Mutating a nanobody against a GFA family protein

The target, a GFA family protein from Pseudomonadota: MRIAQCRCGAVSVQCAKEPVGVSVCHCLACQQRTGSVLAAQARFEEGSILISGQTNSYIRAADSGARVLYLFCPRCADTIAYVNEREPDLVAIPLGAFADPHFPAPTVSSYEHRAHSWVLVAGLGETIAPEGLKDDVAGT

The starting nanobody: EVQLVESGGGLVQAGGSLRLSCAASGSFSYIYNMGWYRQAPGKQRVVVASINAFGNTDYSNSVKGRFTISRDNAKNTVYLQMNSLKPEDTAVYYCWLRDFSQNDYWGQGTQVTVSS

Modelled complex:
């Protein structure tokens, strides 16, 4: 059983199973949405999660792509869940909502050509960057 | 508490049309799936049509091509346009909603009667 929450606790997600995948995305839309340099999320079977609390929603439509439904807390604005129309049986939960630094690591990285050059995700894609660069980022 | 308000049932001649609607109000998690079930006298309640938040639909074989389900996400309302009605479509029609907390919500039912 894994539990995710928005920052204020008004919306929570109970996950009965392990995630079917954990990924990061560097696309510019994900950067804008998170207000950060990437998005990281875990995907779960829809029937294996329970979302408690009131949410607001936003559907992002693309001219040539699938739509994405976003659910967020109306009190603190945190995104708690989202669903891609092309994978309607999977629900994505932001990794940060688990507030668990031991959460399973991403195994997939998308849109790396949009990544900031100083952002490295260990164990993904190409050869791991020098430790000095990681130490500089992690030294916050 | 969640309240579902159904409307649009009634008596119609075979070949006619009816439009059902069902609006949800109250406190619930996001409504991901909506649909319609029906129950004929002496039979079990069976699915007629369903629709998800993106508008993707599924129909029972007995109504494909004659019935159209739609939803208005802003109003939490689901509709069923029923064309080319047959006496076999006579039943109590129930709207059904499912939220992301895995709760099912059922309307009180509306009678549809199709005369031959």
């Amino acid at each position: 059983m894994r539990i995710a929450q928005c920052r204020c606790g008004a919306v929570s997600v109970q996950c009965a199973k392990e995630p079917v995948g954990v990924s990061v995305c560097h696309c510019l839309a994900c950067q804008q949405r998170t207000g950060s340099v990437l998005a990281a999320q875990a995907r779960f079977e829809e029937g294996s999660i329970l979302i408690s609390g009131q949410t607001n929603s936003y559907i992002r439509a693309a001219d040539s792509g699938a739509r994405v439904l976003y659910l967020f807390c109306p009190r603190c604005a945190d995104t708690i869940a989202y669903v891609n129309e092309r994978e309607p049986d999977l629900v994505a939960i932001p990794l940060g909502a688990f507030a668990d630094p031991h959460f399973p690591a991403p195994t997939v990285s998308s849109y790396e050509h949009r990544a900031h050059s100083w952002v490295l995700v260990a164990g993904l894609g190409e050869t791991i960057a020098p430790e000095g660069l990681k130490d500089d980022v992690a030294g916050t | 508490e969640v309240q579902l308000v159904e409307s649009g049932g009634g008596l119609v001649q075979a070949g006619g049309s009816l439009r059902l609607s069902c609006a949800a109000s109250g406190s619930f998690s996001y409504i991901y799936n909506m649909g319609w079930y029906r129950q004929a006298p002496g039979k079990q309640r069976v699915v007629v049509a369903s629709i998800n938040a993106f508008g993707n639909t599924d129909y029972s074989n007995s109504v494909k091509g004659r019935f159209t389900i739609s939803r208005d996400n802003a109003k939490n309302t689901v509709y069923l346009q029923m064309n080319s009605l047959k006496p076999e479509d006579t039943a109590v029609y129930y709207c059904w909603l499912r939220d992301f907390s895995q709760n099912d919500y059922w309307g009180q039912g509306t009678q549809v009667t199709v005369s031959s």

The site lay mainly on target strands bearing Ile51, Leu69, Leu71 and Val83, bordered by Glu46 in a helix and Glu85 and Pro88 in a loop. The nanobody met it with CDR1 (Ser29, Tyr30, Tyr32), CDR2 (Phe54) and CDR3 (Phe100, Ser101, Gln102). Numbering is sequential along each chain and follows no antibody scheme.

Every structure and binding outcome here was computed, and nothing was measured. Each candidate carried one nanobody mutation and was compared with the best design so far, from which it was made.

1. Tyr30Leu, in CDR1, lowered predicted affinity. The tyrosine had rested against the target's Ser57, Leu69 and Leu71, whereas the leucine candidate could not be placed reliably. A greasy side chain alone was apparently no substitute for the ring.

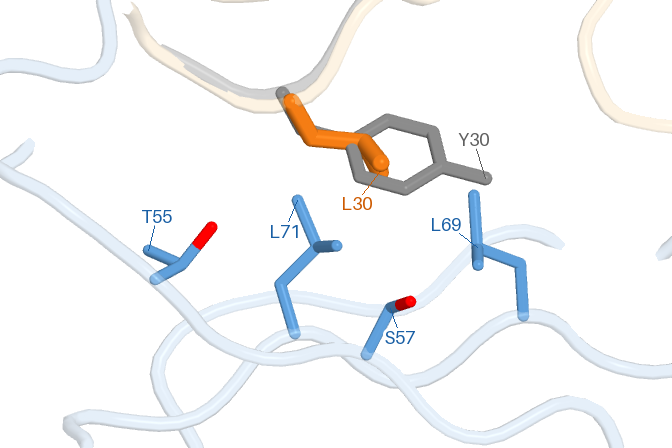
Tyr30Leu overlaid on the earlier pose, with the old side chain gray, the new one orange, and target residues Ser57, Leu69 and Leu71 blue. In every panel, a dashed line is a polar contact in that particular model; only those that persist from model to model count as bonds in the text.

2. Phe54Met, in CDR2, was inferior by the score. Phenylalanine had lain against the target's Arg67, Val68, Leu69, Val83 and Glu85, its backbone hydrogen-bonded to Arg67. Methionine left the pose uncertain, perhaps because a flexible chain fills this space less well than a flat ring.

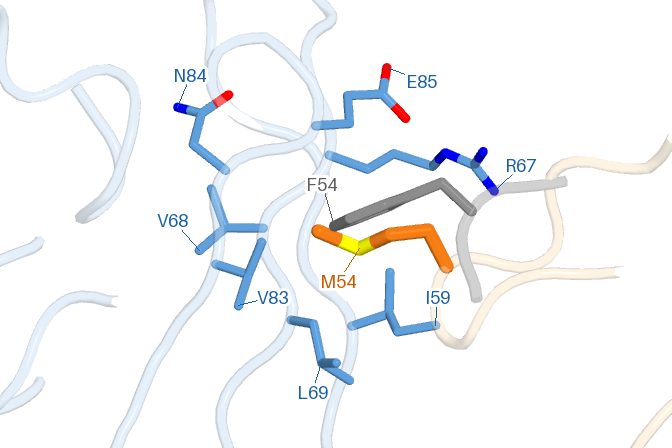
Phe54Met with target residues Arg67, Leu69, Val83 and Glu85.

3. With Ser101Tyr, in CDR3, predicted affinity was far lower. Serine had hydrogen-bonded to the backbone of the target's Ile51. Tyrosine also has a hydroxyl, but probably held it too far out, and no dependable pose emerged.

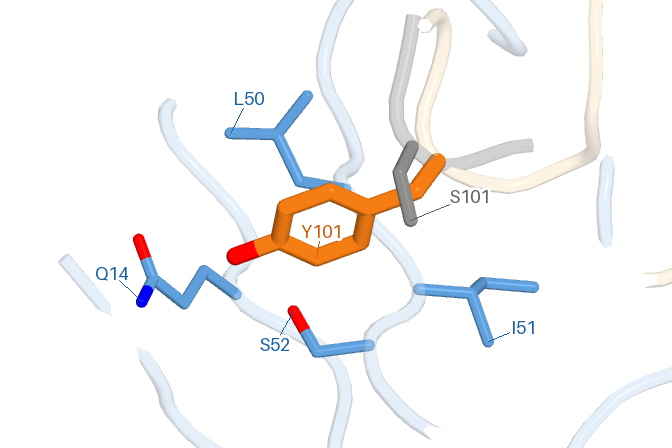
Ser101Tyr overlaid on the earlier pose, beside target residues Leu50, Ile51 and Ser52.

4. Tyr30Lys was much inferior by the score, and its binding mode was unresolved. It exchanged the ring for a flexible, charged chain, likely a poor partner for the target's Leu69 and Leu71.

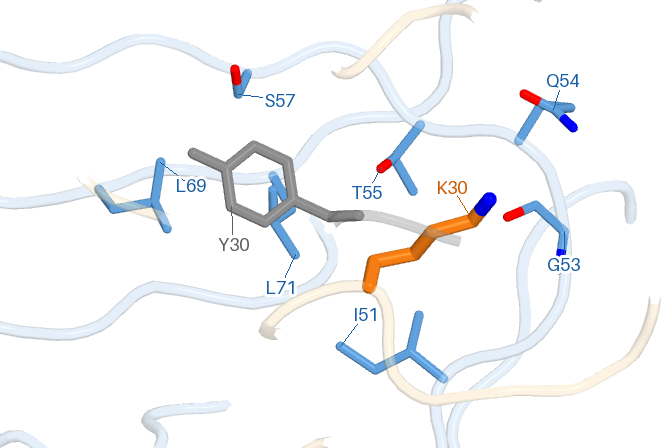
Tyr30Lys with target residues Ser57, Leu69 and Leu71.

5. Phe100Leu, in CDR3, raised predicted affinity. Leucine kept the contacts with the target's Glu46, Ile51 and Val83 but gave up Leu69, Leu71 and Val91. Nearby, the nanobody's Tyr32 reached Val83, and its Gln102 traded a hydrogen bond to Glu46 for packing. The smaller side chain may have let its neighbors settle closer. This became the best design so far.

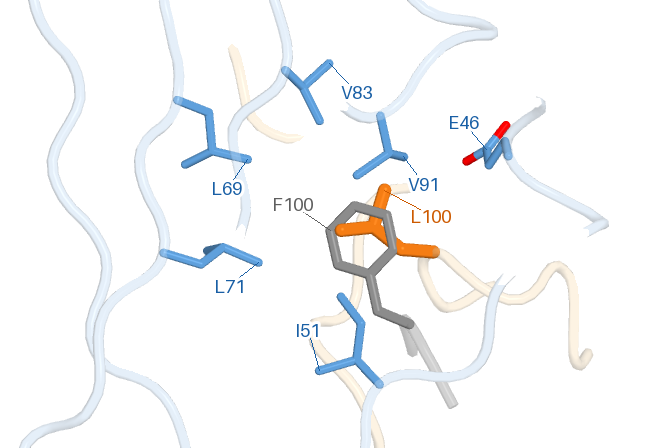
Phe100Leu with target residues Glu46, Ile51, Leu69, Leu71, Val83 and Val91.

6. Ser101Met sharply lowered predicted affinity. In the Leu100 design, this serine bonded to the target backbone at Ile49 and Ile51 and touched Leu50. Methionine, longer and lacking a hydroxyl, yielded no trustworthy pose.

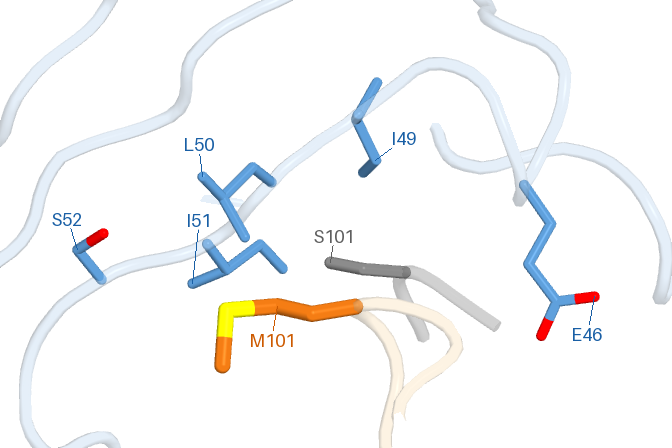
Ser101Met with target residues Ile49, Leu50 and Ile51.

7. Tyr30His was inferior by the score. Histidine still met the target's Leu69 and Leu71 but lost Ser57, suggesting that a smaller ring could do only part of tyrosine's job.

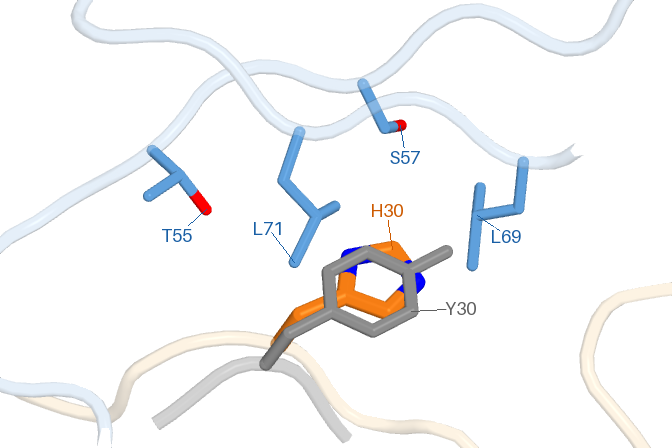
Tyr30His with target residues Ser57, Leu69 and Leu71.

8. For Tyr30Asn, predicted affinity fell steeply and the pose became unreliable. A short polar amide presumably could not cover the target's Ser57, Leu69 and Leu71 as the ring had.

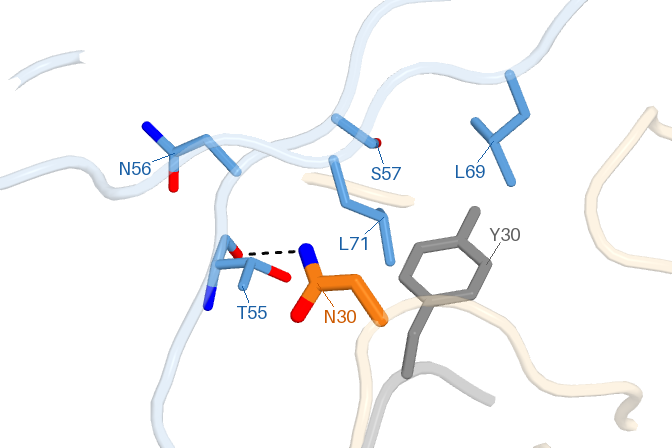
Tyr30Asn with target residues Ser57, Leu69 and Leu71.

9. Ala53Pro, in CDR2, was superior by the score. Alanine had only grazed the target's Ile59 and Leu69, while proline sat against Leu69, although the neighboring Phe54 lost touch with Val83. The added nonpolar contact, and possibly a stiffer loop, may explain the gain. Pro53 was carried forward with Leu100.

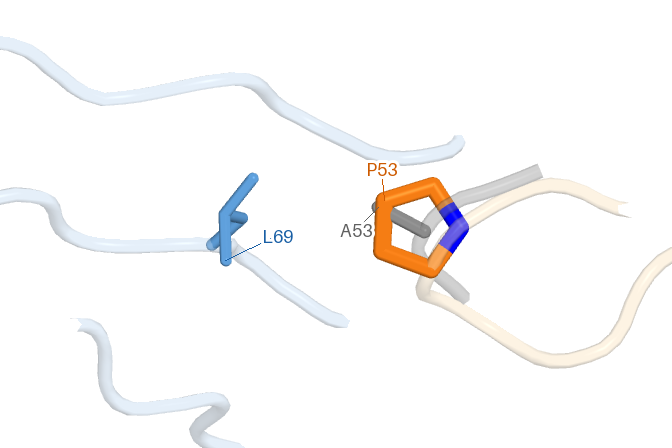
Ala53Pro with target residue Leu69.

10. Phe54Asn gave a far lower predicted affinity, with no credible placement. The ring had by then spanned the target's Ile59, Arg67, Val68, Leu69 and Glu85, a surface probably too broad and nonpolar for asparagine.

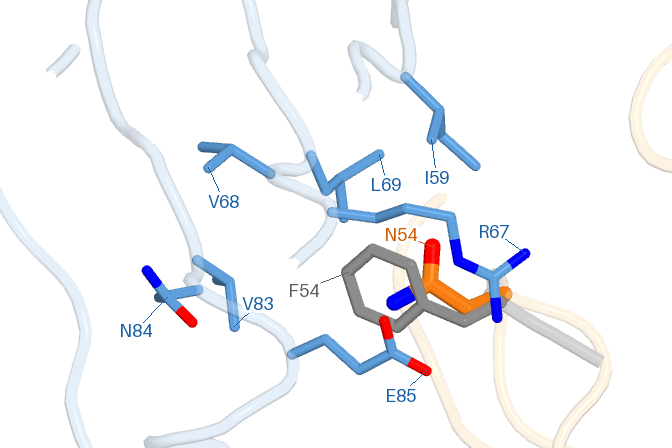
Phe54Asn overlaid on the earlier pose, among target residues Ile59, Arg67, Val68, Leu69 and Glu85.

11. Ser101Leu proved greatly inferior by the score. Serine had touched the target's Leu50 and bonded to the Ile51 backbone, but leucine left the complex ill-defined. Despite those hydrophobic neighbors, the position seemed to need a small hydrogen-bonding group.

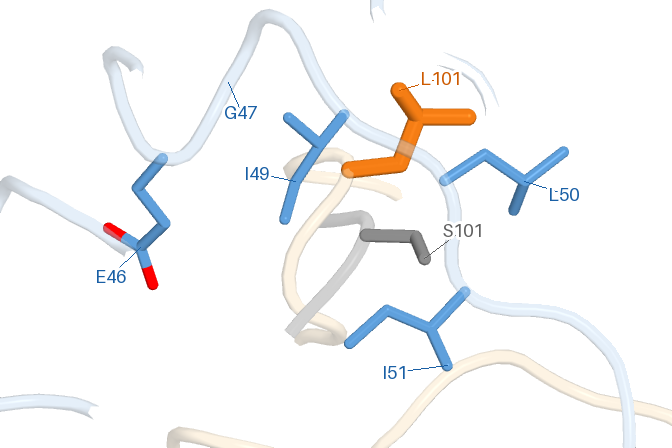
Ser101Leu with target residues Ile49, Leu50 and Ile51.

12. Phe54Met, now alongside Pro53 and Leu100, lowered predicted affinity by a wide margin. Once more the pose was uncertain without the ring against the target's Arg67 to Leu69, so the intervening mutations had not made methionine a workable substitute.

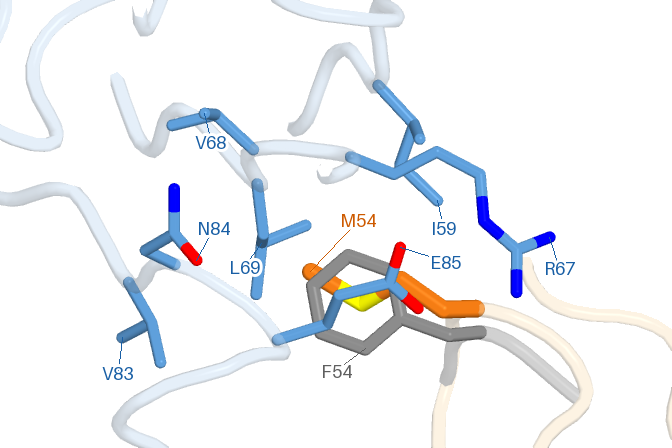
Phe54Met with target residues Ile59, Arg67, Val68, Leu69 and Glu85.

13. Phe54Tyr was inferior by the score. Tyrosine kept most of the ring's contacts, lost the target's Val68, and added hydrogen bonds to the backbone of Val83 and Glu85. The nanobody's Ser101 also switched its backbone partner from Ile51 to Ile49. The new bonds may not have repaid the cost of burying a hydroxyl and shifting the fit.

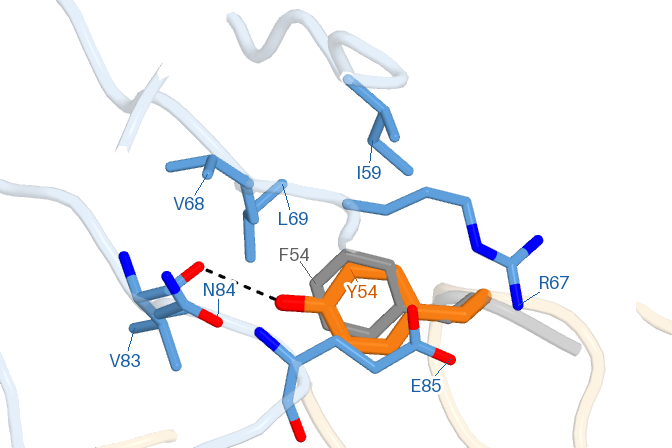
Phe54Tyr with target residues Arg67, Val68, Leu69, Val83 and Glu85.

14. With Asn56Gln, in CDR2, predicted affinity was higher. Asparagine had hydrogen-bonded to the target's Glu85, and the longer glutamine bonded to that residue's backbone. The nanobody's Tyr32 regained a bond to the Pro88 backbone and its Phe54 picked up Val83 and Asn84, while Ser101 and Gln102 lost packing against Leu50 and Glu46, respectively. A better seat along the Glu85 loop plausibly outweighed those losses. Gln56 joined the best design so far.

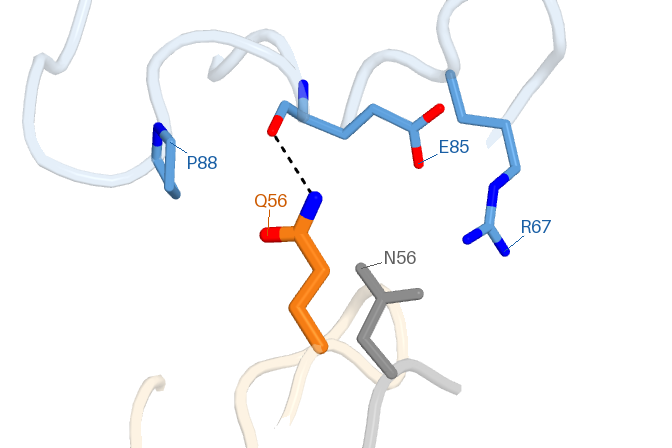
Asn56Gln with target residues Arg67, Glu85 and Pro88.

15. Phe54Ile was far inferior by the score and gave no settled pose. Though hydrophobic, the branched side chain probably could not match the ring's reach from the target's Arg67 and Leu69 across to Val83, Asn84 and Glu85.

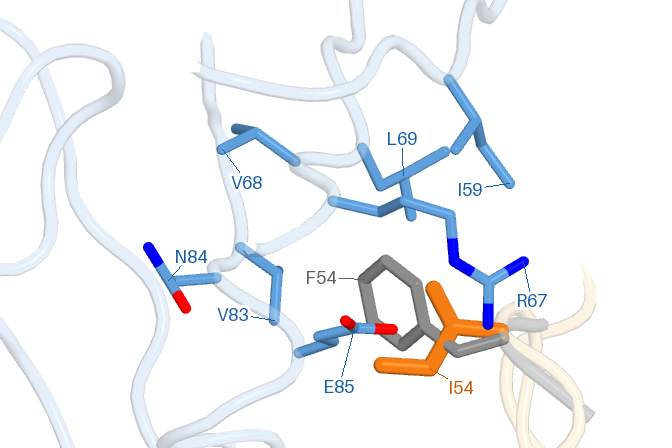
Phe54Ile overlaid on the earlier pose, among target residues Arg67, Leu69, Val83, Asn84 and Glu85.

16. Ser29Met, in CDR1, brought a large drop in predicted affinity. Serine had hydrogen-bonded to the backbone of the target's Ile51. The methionine candidate could not be positioned with confidence, which may reflect the missing hydroxyl, the added bulk, or both.

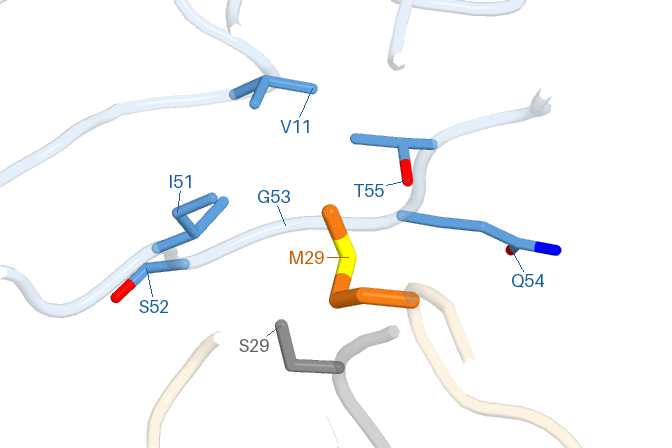
Ser29Met with target residues Ile51, Ser52, Gly53 and Gln54.

The best design overall combined Ala53Pro, Asn56Gln and Phe100Leu: EVQLVESGGGLVQAGGSLRLSCAASGSFSYIYNMGWYRQAPGKQRVVVASINPFGQTDYSNSVKGRFTISRDNAKNTVYLQMNSLKPEDTAVYYCWLRDLSQNDYWGQGTQVTVSS

It was far superior to the start by the score, although its modelled interface was only moderately confident.

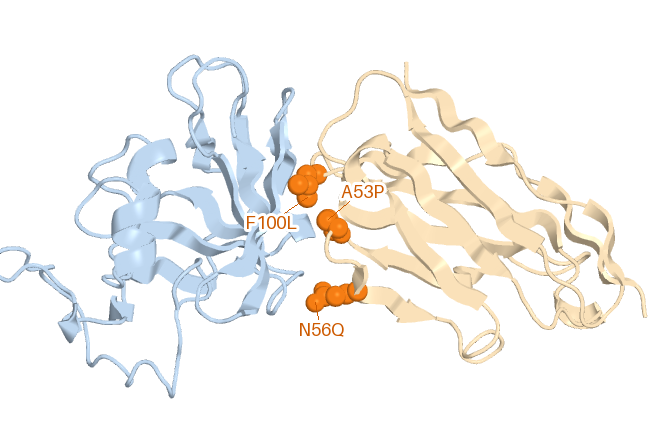
The final complex, with the target pale blue, the nanobody pale orange, and the side chains that differ from the start as orange spheres.

For this target, the predictions favored aromatic rings over the hydrophobic patch around Leu69: nanobody Tyr30 against Ser57, Leu69 and Leu71, and Phe54 between Arg67 and Glu85. Other rings kept a recognizable pose but scored lower, and every non-aromatic replacement tried left the pose in doubt. The nanobody's Tyr32, never varied, also covered Leu69 and Val83.

Along the target backbone at Ile51, the predictions favored small hydrogen-bonding serines at nanobody positions 29 and 101, with Gln102, also unvaried, bonding near Glu46 and Ile49. They preferred leucine to phenylalanine at position 100, proline at 53 against Leu69, and glutamine at 56 to reach the Glu85 backbone. They argued against enlarging either serine, replacing the rings at 30 and 54, or assuming that extra contacts and hydrogen bonds must improve a design.